# Reading a helical surface: a nanobody against lactococcin A immunity protein

Look first at an arginine. It sits on a helix of the target with a lysine beside it, an aspartate one turn on, and a greasy isoleucine one turn back. What should a binder offer such a neighbourhood: charge, bulk, or both?

The target is lactococcin A immunity protein from Ligilactobacillus acidipiscis, and the binder is a nanobody. No one has measured binding here; the structures and the outcomes alike are computed predictions.

Target sequence: MKRNKAAEDIAKDINSLLQDAITEDERTLLIAAKRRLDKKEYLPKIVGGLKGDLTPLATGRKLSPQVSKFYLKLLNSKYSDKGLGRGLFAVWGNSF

Starting nanobody: EVQLVESGGGLVQAGGSLRLSCVASGITSDLDYLAWYRQPPGNERDWVATIYEDDKYYADSVKGRFTVSRDNAKNTLYLQMNSLEPEDTATYYCWDGPRKIWGQGTLVTVSS

Modelled complex:
Amino acid sequence: MKRNKAAEDIAKDINSLLQDAITEDERTLLIAAKRRLDKKEYLPKIVGGLKGDLTPLATGRKLSPQVSKFYLKLLNSKYSDKGLGRGLFAVWGNSF
Amino acid sequence: EVQLVESGGGLVQAGGSLRLSCVASGITSDLDYLAWYRQPPGNERDWVATIYEDDKYYADSVKGRFTVSRDNAKNTLYLQMNSLEPEDTATYYCWDGPRKIWGQGTLVTVSS
């Protein structure tokens, strides 16, 4: 439910954006992210890469309105490695 | 390197049909994201349709009239255009998204 649900939410958003007349640059970046989602790559890495790719377009005011809204959603901490950055005492239980 | 060559354009009456082909040659691995664009005379290039693996996306102006498809054995992308209107008159381009490569285009003229 947790990571699988987040991956499904992002994939649904990407598919919706791909139905719109977004720019060529936006479309290429979203397809690249979709490919990585389809390969079941580690979701925080996919989101981090996508945020990194979209940021130059955002700062340059080159994002379409719908992609801008999606970009702001990706900034939510629940998708970051920081949101996954548990001090892993489960590993501790094996080591001590 | 990939090269894209479009064909199948021509003069057609309004209400008619036409099938465009885009043949990819060269290093053709990973041709899973291809698209059709068109440039009407004197206007900017507009998105028409995209195919990514089995997923297909269409501009609102062509939904229900145009169908994109692919034959992987032939490295060929197709655009079936039905119920053509004069507003569909344009040079049609094939686009390889990952490599950012355009074909040379094929002209479609729809007369009333």

Residues are counted straight along each chain, not by an antibody numbering scheme. The arginine is the target's Arg35, its neighbours Lys34, Asp38 and Ile31. In the starting model, the binder's Asp32 forms a salt bridge with Arg35, and Tyr52 lies against Ile31, Lys34 and Arg35. Each variant is built on the best design so far, the parent sequence, and replaces it only if it ranks better.

## The second loop, from Asn15 to Asp38

Q: In short, what is the expected effect of Y57I/W95H/K100A on binding? The first swap is in CDR2, the others in CDR3.

A: Expected to diminish binding, so the parent sequence stays. Tyr57 rests on the target's Leu18 and Gln19 and hydrogen-bonds to Asn15. Trp95 and Lys100 make only slight contact, with Thr28 and Asp25. The variant gets no reliable modelled placement, so its new contacts are unknown. One likely reason is that isoleucine, though greasy, cannot make tyrosine's hydrogen bond.

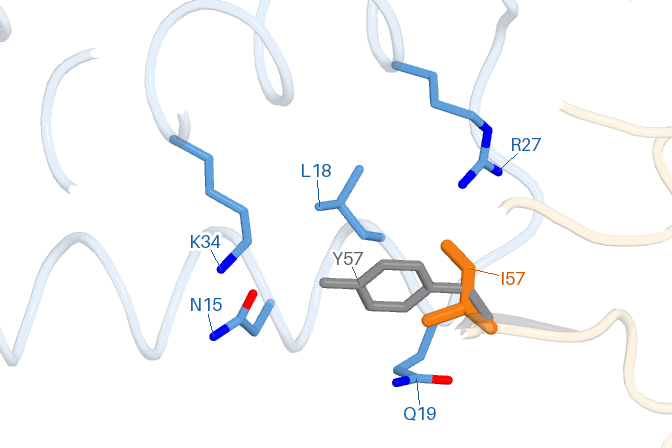
Y57I, with the variant laid onto the earlier design's pose and the target's Asn15, Leu18, Gln19, Arg27 and Lys34 drawn; old side chain gray, new one orange, target residues blue. In every panel, a dashed line is a polar contact in that particular model; some don't hold up in repeat predictions, and the text doesn't count them.

Q: Can the Y33T/Y52G/Y58L variant, with one swap in CDR1 and two in CDR2, out-bind the parent sequence?

A: No, it is predicted to fall short. Tyr33 covers the target's Arg27, Thr28 and Ile31. Tyr52 covers Ile31, Lys34 and Arg35 and hydrogen-bonds to Asp38, while Tyr58 only grazes Gln19. With the swaps, the model loses its hold on how the two proteins meet. Probably too much surface goes at once, since threonine is small and glycine has no side chain at all.

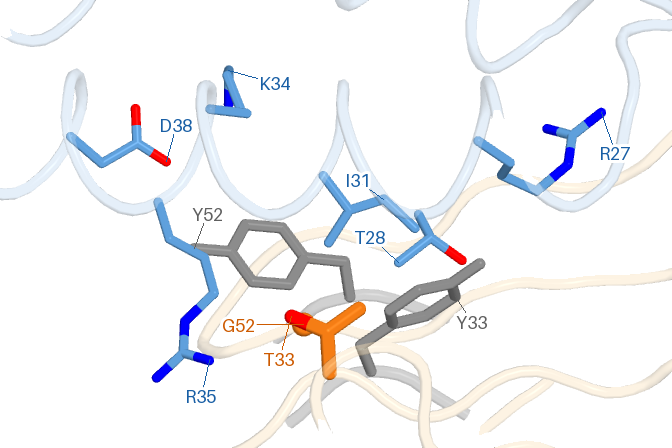
Y33T and Y52G, with the target's Arg27, Thr28, Ile31, Lys34, Arg35 and Asp38.

Q: Does Y52D/G97K/P98D favour binding or disfavour it? Position 52 is in CDR2; 97 and 98 are in CDR3.

A: It disfavours binding, by prediction. An aspartate at 52 might seem welcome beside the target's Lys34 and Arg35. But Tyr52 also hydrogen-bonds to Asp38, and an acid there may meet repulsion from a like charge. Gly97 and Pro98 have only marginal contact, with Thr28 and Arg35. No dependable pose emerges, so the three swaps cannot be told apart.

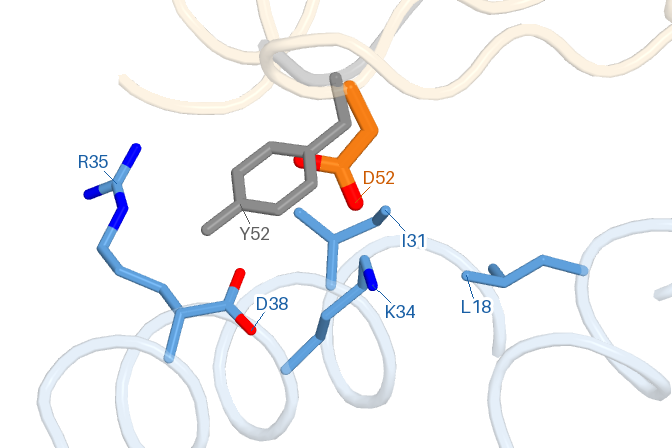
Y52D, with the variant laid onto the earlier design's pose, and the target's Leu18, Ile31, Lys34, Arg35 and Asp38.

Q: Would Y33L/D55Q/Y57N, one swap in CDR1 and two in CDR2, hurt the binder's grip on the target?

A: Yes, it is predicted to weaken binding. In the parent sequence, Asp55 forms a salt bridge with the target's Lys34, Tyr33 covers Arg27, Thr28 and Ile31, and Tyr57 holds Asn15, Leu18 and Gln19. None of this can be traced in the variant, whose placement is uncertain. Glutamine is neutral, so the lost charge pairing with Lys34 is a plausible part of the cause.

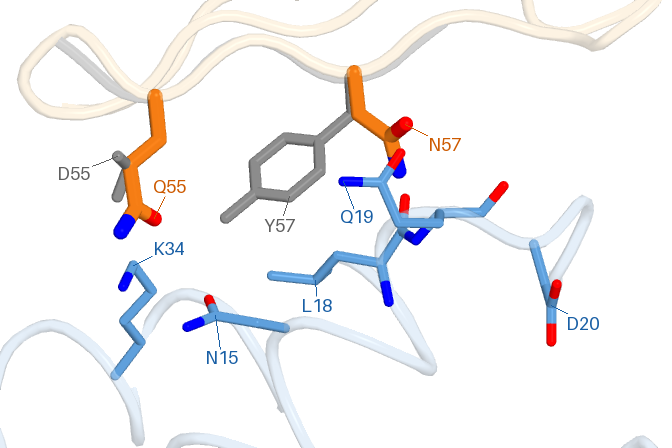
Y57N and D55Q, with the variant laid onto the earlier design's pose, and the target's Asn15, Leu18, Gln19, Asp20 and Lys34.

Q: What is the expected effect of D32S/Y52F/Y57F/G97R on binding? The swaps touch all three loops.

A: It is expected to diminish binding. Phenylalanine keeps the ring of tyrosine and drops only the hydroxyl. Yet Tyr52 and Tyr57 each make a hydrogen bond, to the target's Asp38 and Asn15, that phenylalanine cannot make, and this may be what tells. Asp32 also gives up its salt bridge with Arg35, and Gly97 had little contact to lose. The pose is again unresolved, and no single swap can be blamed.

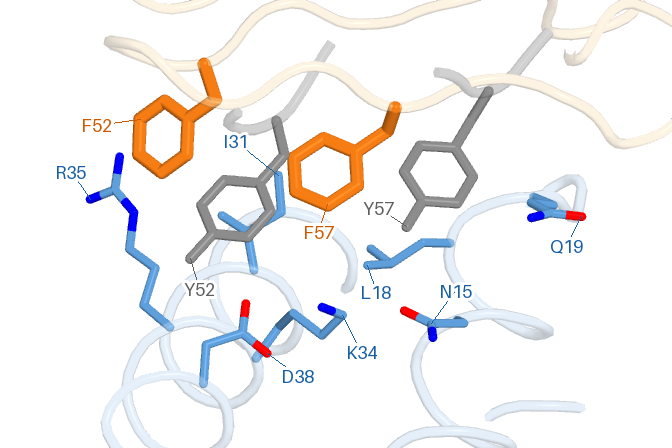
Y57F and Y52F, with the target's Asn15, Leu18, Gln19, Ile31, Lys34, Arg35 and Asp38.

Q: Can the K56P/Y57F/G97T variant, with two swaps in CDR2 and one in CDR3, out-bind the parent sequence?

A: No, the prediction is that it falls short. Lys56 and Gly97 contribute little, with faint contacts to the target's Gln19 and Thr28. Tyr57 does more, through Asn15, Leu18 and Gln19. The missing hydroxyl at 57 is again a reasonable suspect, but proline at 56 may matter too, and the model offers no trustworthy pose to decide between them.

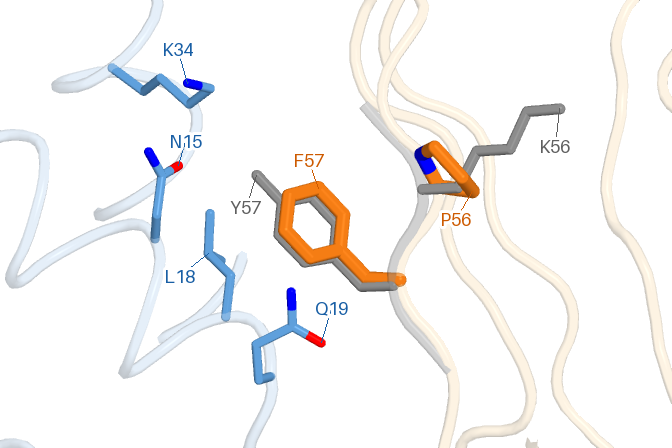
Y57F and K56P, with the variant laid onto the earlier design's pose, and the target's Asn15, Leu18, Gln19 and Lys34.

## The first and third loops, by Glu24 and Thr28

Q: Does Y33Q/Y58T/G97N favour binding or disfavour it? The swaps fall in CDR1, CDR2 and CDR3.

A: It favours binding, by prediction, and the variant becomes the parent sequence. Gln33 gives up tyrosine's cover of Arg27, Thr28 and Ile31 for hydrogen bonds to the target's Glu24 and Thr28. Asn97 sits against Glu24 and hydrogen-bonds to Asp25. Thr58 still only brushes Gln19. The whole binder shifts: Thr50 and Ala35 now meet Glu24, while Asp32 and Asp55 lose their salt bridges with Arg35 and Lys34. Polar amide side chains plausibly suit this acidic corner, though the shift blurs the credit.

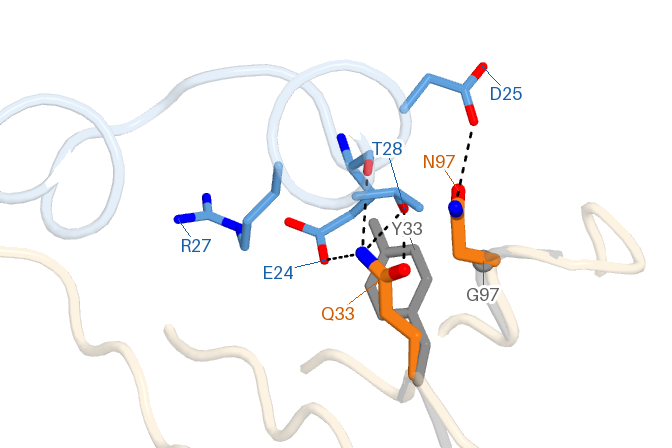
Y33Q and G97N, with the old binder laid onto the new pose, and the target's Glu24, Asp25, Arg27 and Thr28.

Q: Would A35M/Y52Q/E53G/N97R hurt the binder's grip on the target? Position 35 is in CDR1, 52 and 53 in CDR2, and 97 in CDR3.

A: Yes, it is predicted to weaken binding greatly. Arginine at 97 looks sensible on paper, close to the target's Glu24 and Asp25, yet the variant finds no secure pose. Elsewhere, Ala35 had touched Glu24, Tyr52 had covered Ile31 and Arg35, and Glu53 had formed a salt bridge with Arg35. Glycine at 53 carries no charge to hold that arginine, which may weigh heavily here.

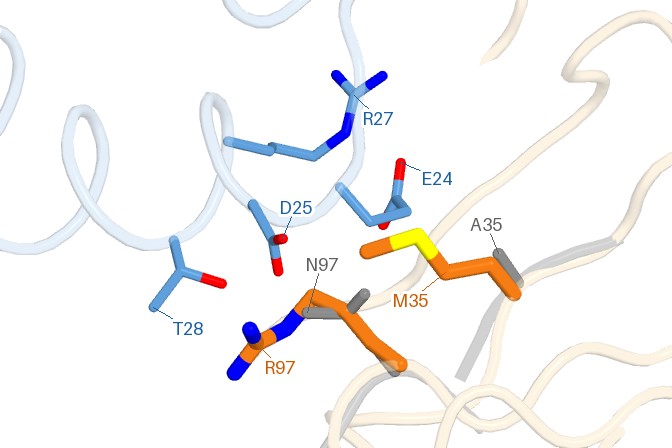
N97R and A35M, with the variant laid onto the earlier design's pose, and the target's Glu24, Asp25, Arg27 and Thr28.

## The edge of the second loop, by Gln19

Q: What is the expected effect of L31M/T58Y/A59H/P98D on binding? The swaps are in CDR1, twice in CDR2, and in CDR3.

A: It is expected to enhance binding, and the variant becomes the parent sequence. Only one swapped residue clearly gains: His59 lies against the target's Gln19, which Ala59 hardly reached, probably because histidine is larger. Tyr58 adds little over threonine, and positions 31 and 98 have no steady contact before or after. The pose moves again. Trp47 now meets Leu18 and Thr50 meets Ile31, while Gln33 trades its hydrogen bonds for contact with Thr28.

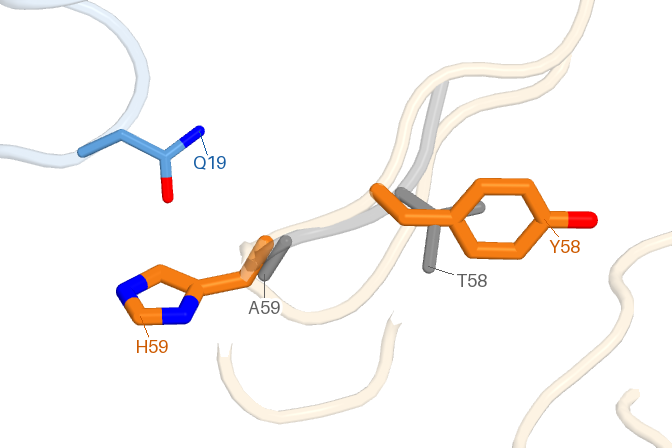
A59H and T58Y, with the old binder laid onto the new pose, and the target's Gln19.

## Around Ile31 and Arg35

Q: Can the T50Q/D55N/Y57W variant, with all its swaps in CDR2, out-bind the parent sequence?

A: No, it is predicted to fall far short. In the shifted pose, Asp55 forms salt bridges with the target's Arg35 and Lys39, Tyr57 covers Ile31 and Arg35, and Thr50 touches Ile31. Asparagine is close to aspartate in size but neutral, so the loss of both charge pairings is a fair suspicion. The larger side chains at 50 and 57 could also be at fault, and without a sound pose they cannot be cleared.

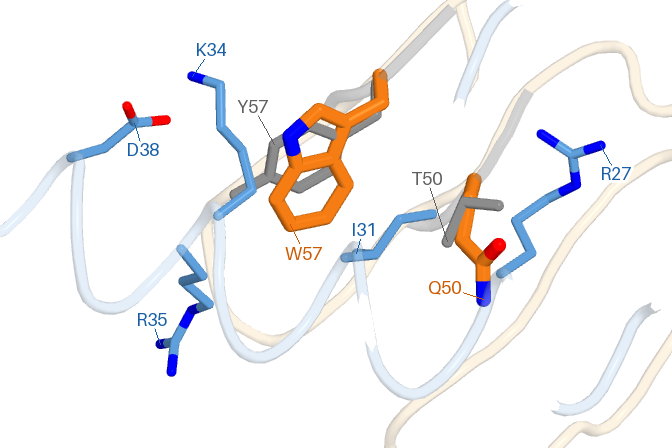
Y57W and T50Q, with the variant laid onto the earlier design's pose, and the target's Arg27, Ile31, Lys34, Arg35 and Asp38.

Q: Does T50G/Y52Q/Y57H/N97Q favour binding or disfavour it? Three swaps are in CDR2 and one is in CDR3.

A: It strongly disfavours binding, by prediction. Thr50 and Tyr57 both touch the target's Ile31, Tyr52 covers Ala32 and Arg35, and Asn97 hydrogen-bonds to Thr28. The variant swaps bulk for nothing at 50 and tyrosines for more polar side chains at 52 and 57. A greasy patch left less well covered would fit the result, but the model cannot settle on an arrangement that shows it.

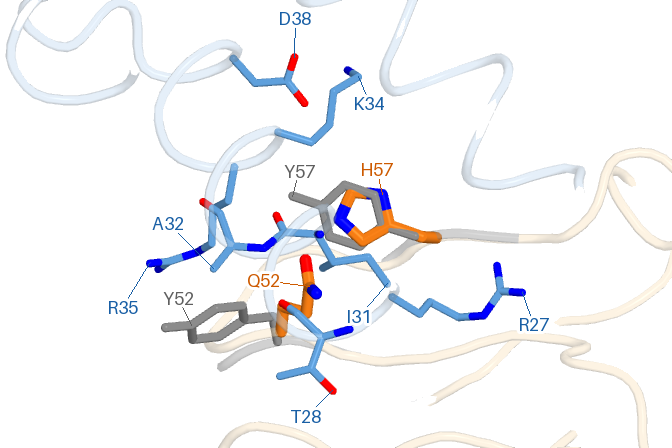
Y52Q and Y57H, with the variant laid onto the earlier design's pose, and the target's Arg27, Thr28, Ile31, Ala32, Lys34, Arg35 and Asp38.

## Back to Gln19, Glu24 and Thr28

Q: Would H59F/W95Y/N97A, one swap in CDR2 and two in CDR3, hurt the binder's grip on the target?

A: No, it is predicted to improve it greatly, and the variant becomes the parent sequence. Oddly, the swapped residues keep much the same partners: Phe59 on the target's Gln19, Tyr95 on Glu24, Ala97 on Thr28. Asn97's hydrogen bond to Thr28 is even lost. The gains lie elsewhere: Gln33 hydrogen-bonds to the backbone of Thr28, Tyr52 reaches Ile31, and the backbone of Tyr58 hydrogen-bonds to Gln19. Perhaps the smaller side chains at 95 and 97 let the binder settle better, but the contacts do not fully explain so large a gain.

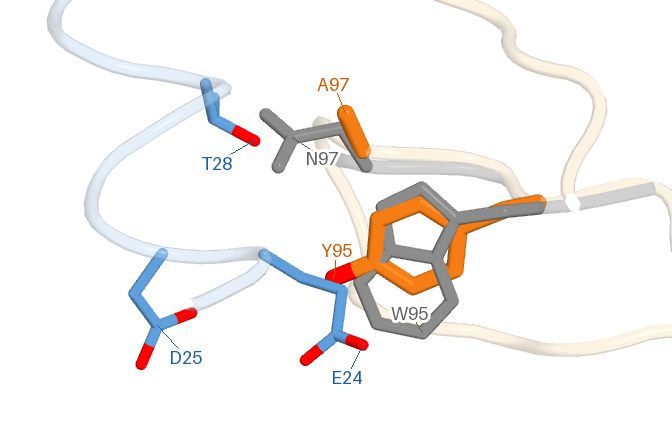
W95Y and N97A, with the target's Glu24, Asp25 and Thr28.

## Ile31, Arg35 and the charged rim

Q: What is the expected effect of Y52G/Y57A/Y95W on binding? Two swaps are in CDR2 and one is in CDR3.

A: It is expected to diminish binding greatly. Tyr52 spans the target's Ile31, Ala32 and Arg35, and Tyr57 also covers Ile31. Glycine and alanine leave almost nothing in their place, so Ile31 probably loses much of its cover. Tyr95, which touches Glu24, returns to the tryptophan of earlier parents. The pose is lost, and the shares of blame stay unknown.

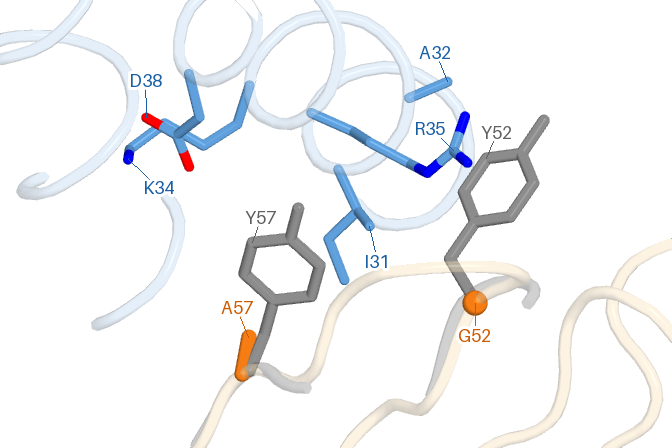
Y57A and Y52G, with the variant laid onto the earlier design's pose, and the target's Ile31, Ala32, Lys34, Arg35 and Asp38.

Q: Can the Q33R/E53M/Y95L variant, with one swap in each loop, out-bind the parent sequence?

A: No, it is predicted to fall far short. Glu53 lies on the target's Arg35 and forms a salt bridge with it; methionine has length but no charge, which may be the main cost. Gln33 had met Thr28 and Ile31, and Tyr95 had met Glu24. What replaces these contacts cannot be said, as the prediction gives no firm pose.

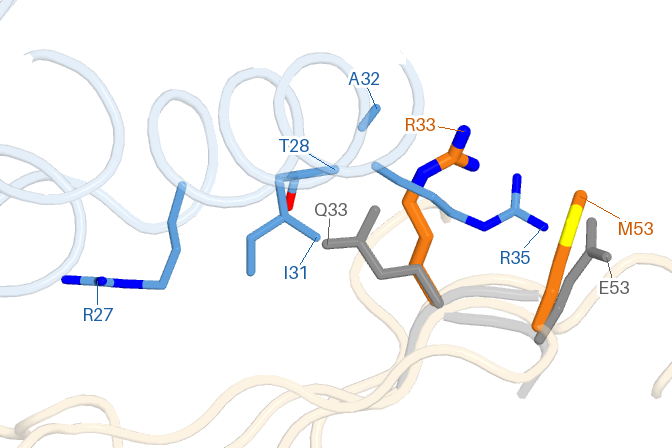
Q33R and E53M, with the variant laid onto the earlier design's pose, and the target's Arg27, Thr28, Ile31, Ala32 and Arg35.

Q: Does T50P/E53A/A97L favour binding or disfavour it? Positions 50 and 53 are in CDR2, and 97 is in CDR3.

A: It strongly disfavours binding, by prediction. Again the acid at 53 is gone, and alanine cannot pair with the target's Arg35. Thr50's contact with Ile31 and Ala97's with Thr28 are also put at risk, by a rigid proline and a bulkier leucine. The modelled complex is too uncertain to rank these causes, though the missing charge is the simplest candidate.

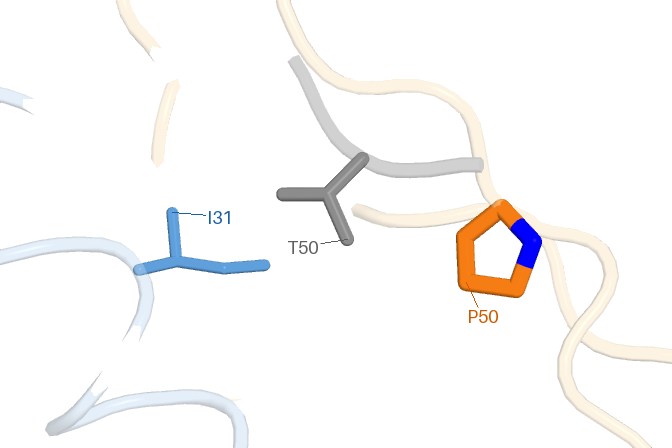
T50P, with the variant laid onto the earlier design's pose, and the target's Ile31.

Q: Would D55N/Y95F/K100L, one swap in CDR2 and two in CDR3, hurt the binder's grip on the target?

A: Yes, it is predicted to weaken binding greatly. Asp55 pairs with the target's Arg35 and Lys39, and Lys100 pairs with Asp25. Asparagine and leucine are both uncharged, so salt bridges at two ends of the interface probably go together. Tyr95 loses only its hydroxyl. No clear pose survives to separate the three.

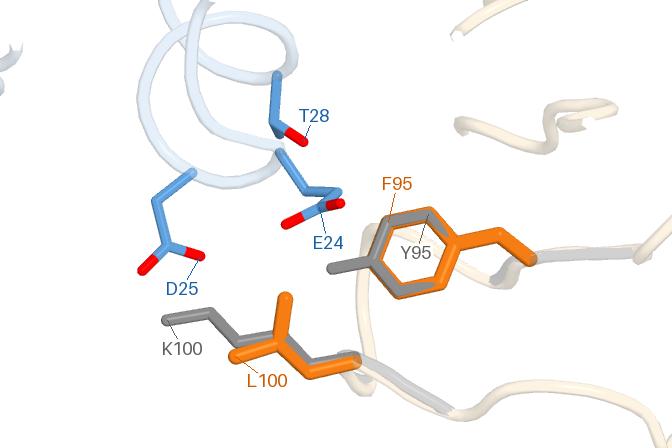
Y95F and K100L, with the variant laid onto the earlier design's pose, and the target's Glu24, Asp25 and Thr28.

Q: What is the expected effect of D55N/Y57M/Y58N, all in CDR2, on binding?

A: It is expected to diminish binding greatly. The neutral asparagine at 55 again cannot pair with the target's Arg35 and Lys39, a likely contributor. Tyr57 gives up its ring over Ile31. Tyr58 had met Gln19 through its backbone, so its side chain may matter less directly. The variant's own contacts remain unresolved.

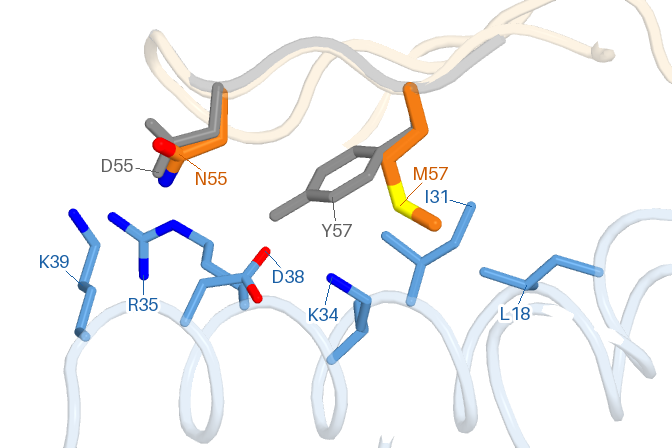
Y57M and D55N, with the variant laid onto the earlier design's pose, and the target's Leu18, Ile31, Lys34, Arg35, Asp38 and Lys39.

Q: Can the Y52N/D55E/Y95N variant, with two swaps in CDR2 and one in CDR3, out-bind the parent sequence?

A: No, it is predicted to tie, so the parent sequence stays. Here the pose is clear. Asn52 still lies on the target's Ile31 and Arg35, and its backbone hydrogen-bonds to Arg35. Glu55 keeps the salt bridge with Lys39 but comes near the like-charged Asp38. Asp54 now pairs with both Arg35 and Lys39. Asn95 loses contact with Glu24. Keeping the acid at 55 may help these gains and losses balance.

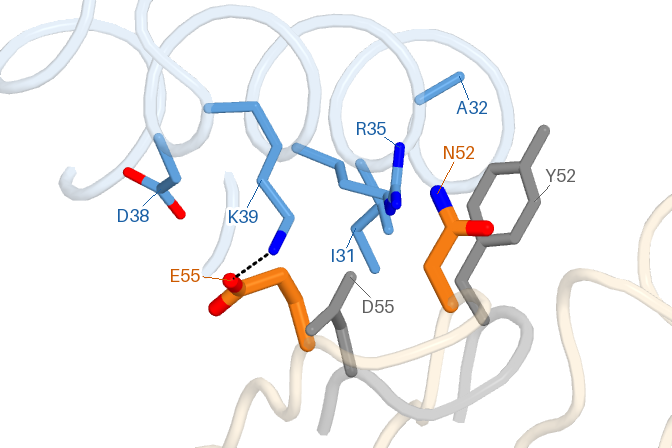
D55E and Y52N, with the target's Ile31, Ala32, Arg35, Asp38 and Lys39.

The best design is therefore the H59F/W95Y/N97A variant, predicted to bind far better than the start. Against the starting nanobody it carries L31M/Y33Q/A59F/W95Y/G97A/P98D.

Final nanobody: EVQLVESGGGLVQAGGSLRLSCVASGITSDMDQLAWYRQPPGNERDWVATIYEDDKYYFDSVKGRFTVSRDNAKNTLYLQMNSLEPEDTATYYCYDADRKIWGQGTLVTVSS

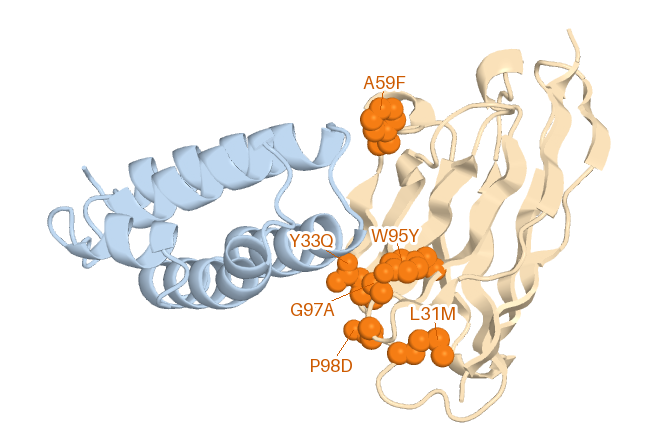
The whole final complex, with the target pale blue, the binder pale orange, and the side chains that differ from the start shown as orange spheres.

## What this target wants from a binder

The predictions favor acids facing the target's Arg35 and Lys39. At 55, aspartate serves, and glutamate appears in the variant that ties; every variant with a neutral residue there ranks worse. At 53, each variant that replaces glutamate with an uncharged residue ranks far worse. Lys100 answers Asp25 at the other end, and both variants that remove its charge lose ground. These swaps always came in company, so the pattern is suggestive, not proven.

Around Ile31, the predictions favor cover from Thr50, Tyr52 and Tyr57. No replacement tried at 50 or 57 appears in a variant that keeps pace. Position 52 is more forgiving, since asparagine appears in the tie, but glycine, aspartate, phenylalanine and glutamine all sit in losing variants.

By Thr28, glutamine at 33 and a small residue at 97 look best. Alanine and asparagine at 97 both appear in gains, while lysine, arginine, glutamine and leucine appear only in losses. So does threonine, so size is not the whole story. Gln19 accepts a ring at 59, and Tyr95 suits Glu24 without seeming indispensable.

What to avoid, then, is neutralising the acids that face Arg35 and Lys39, stripping cover from Ile31, or crowding position 97.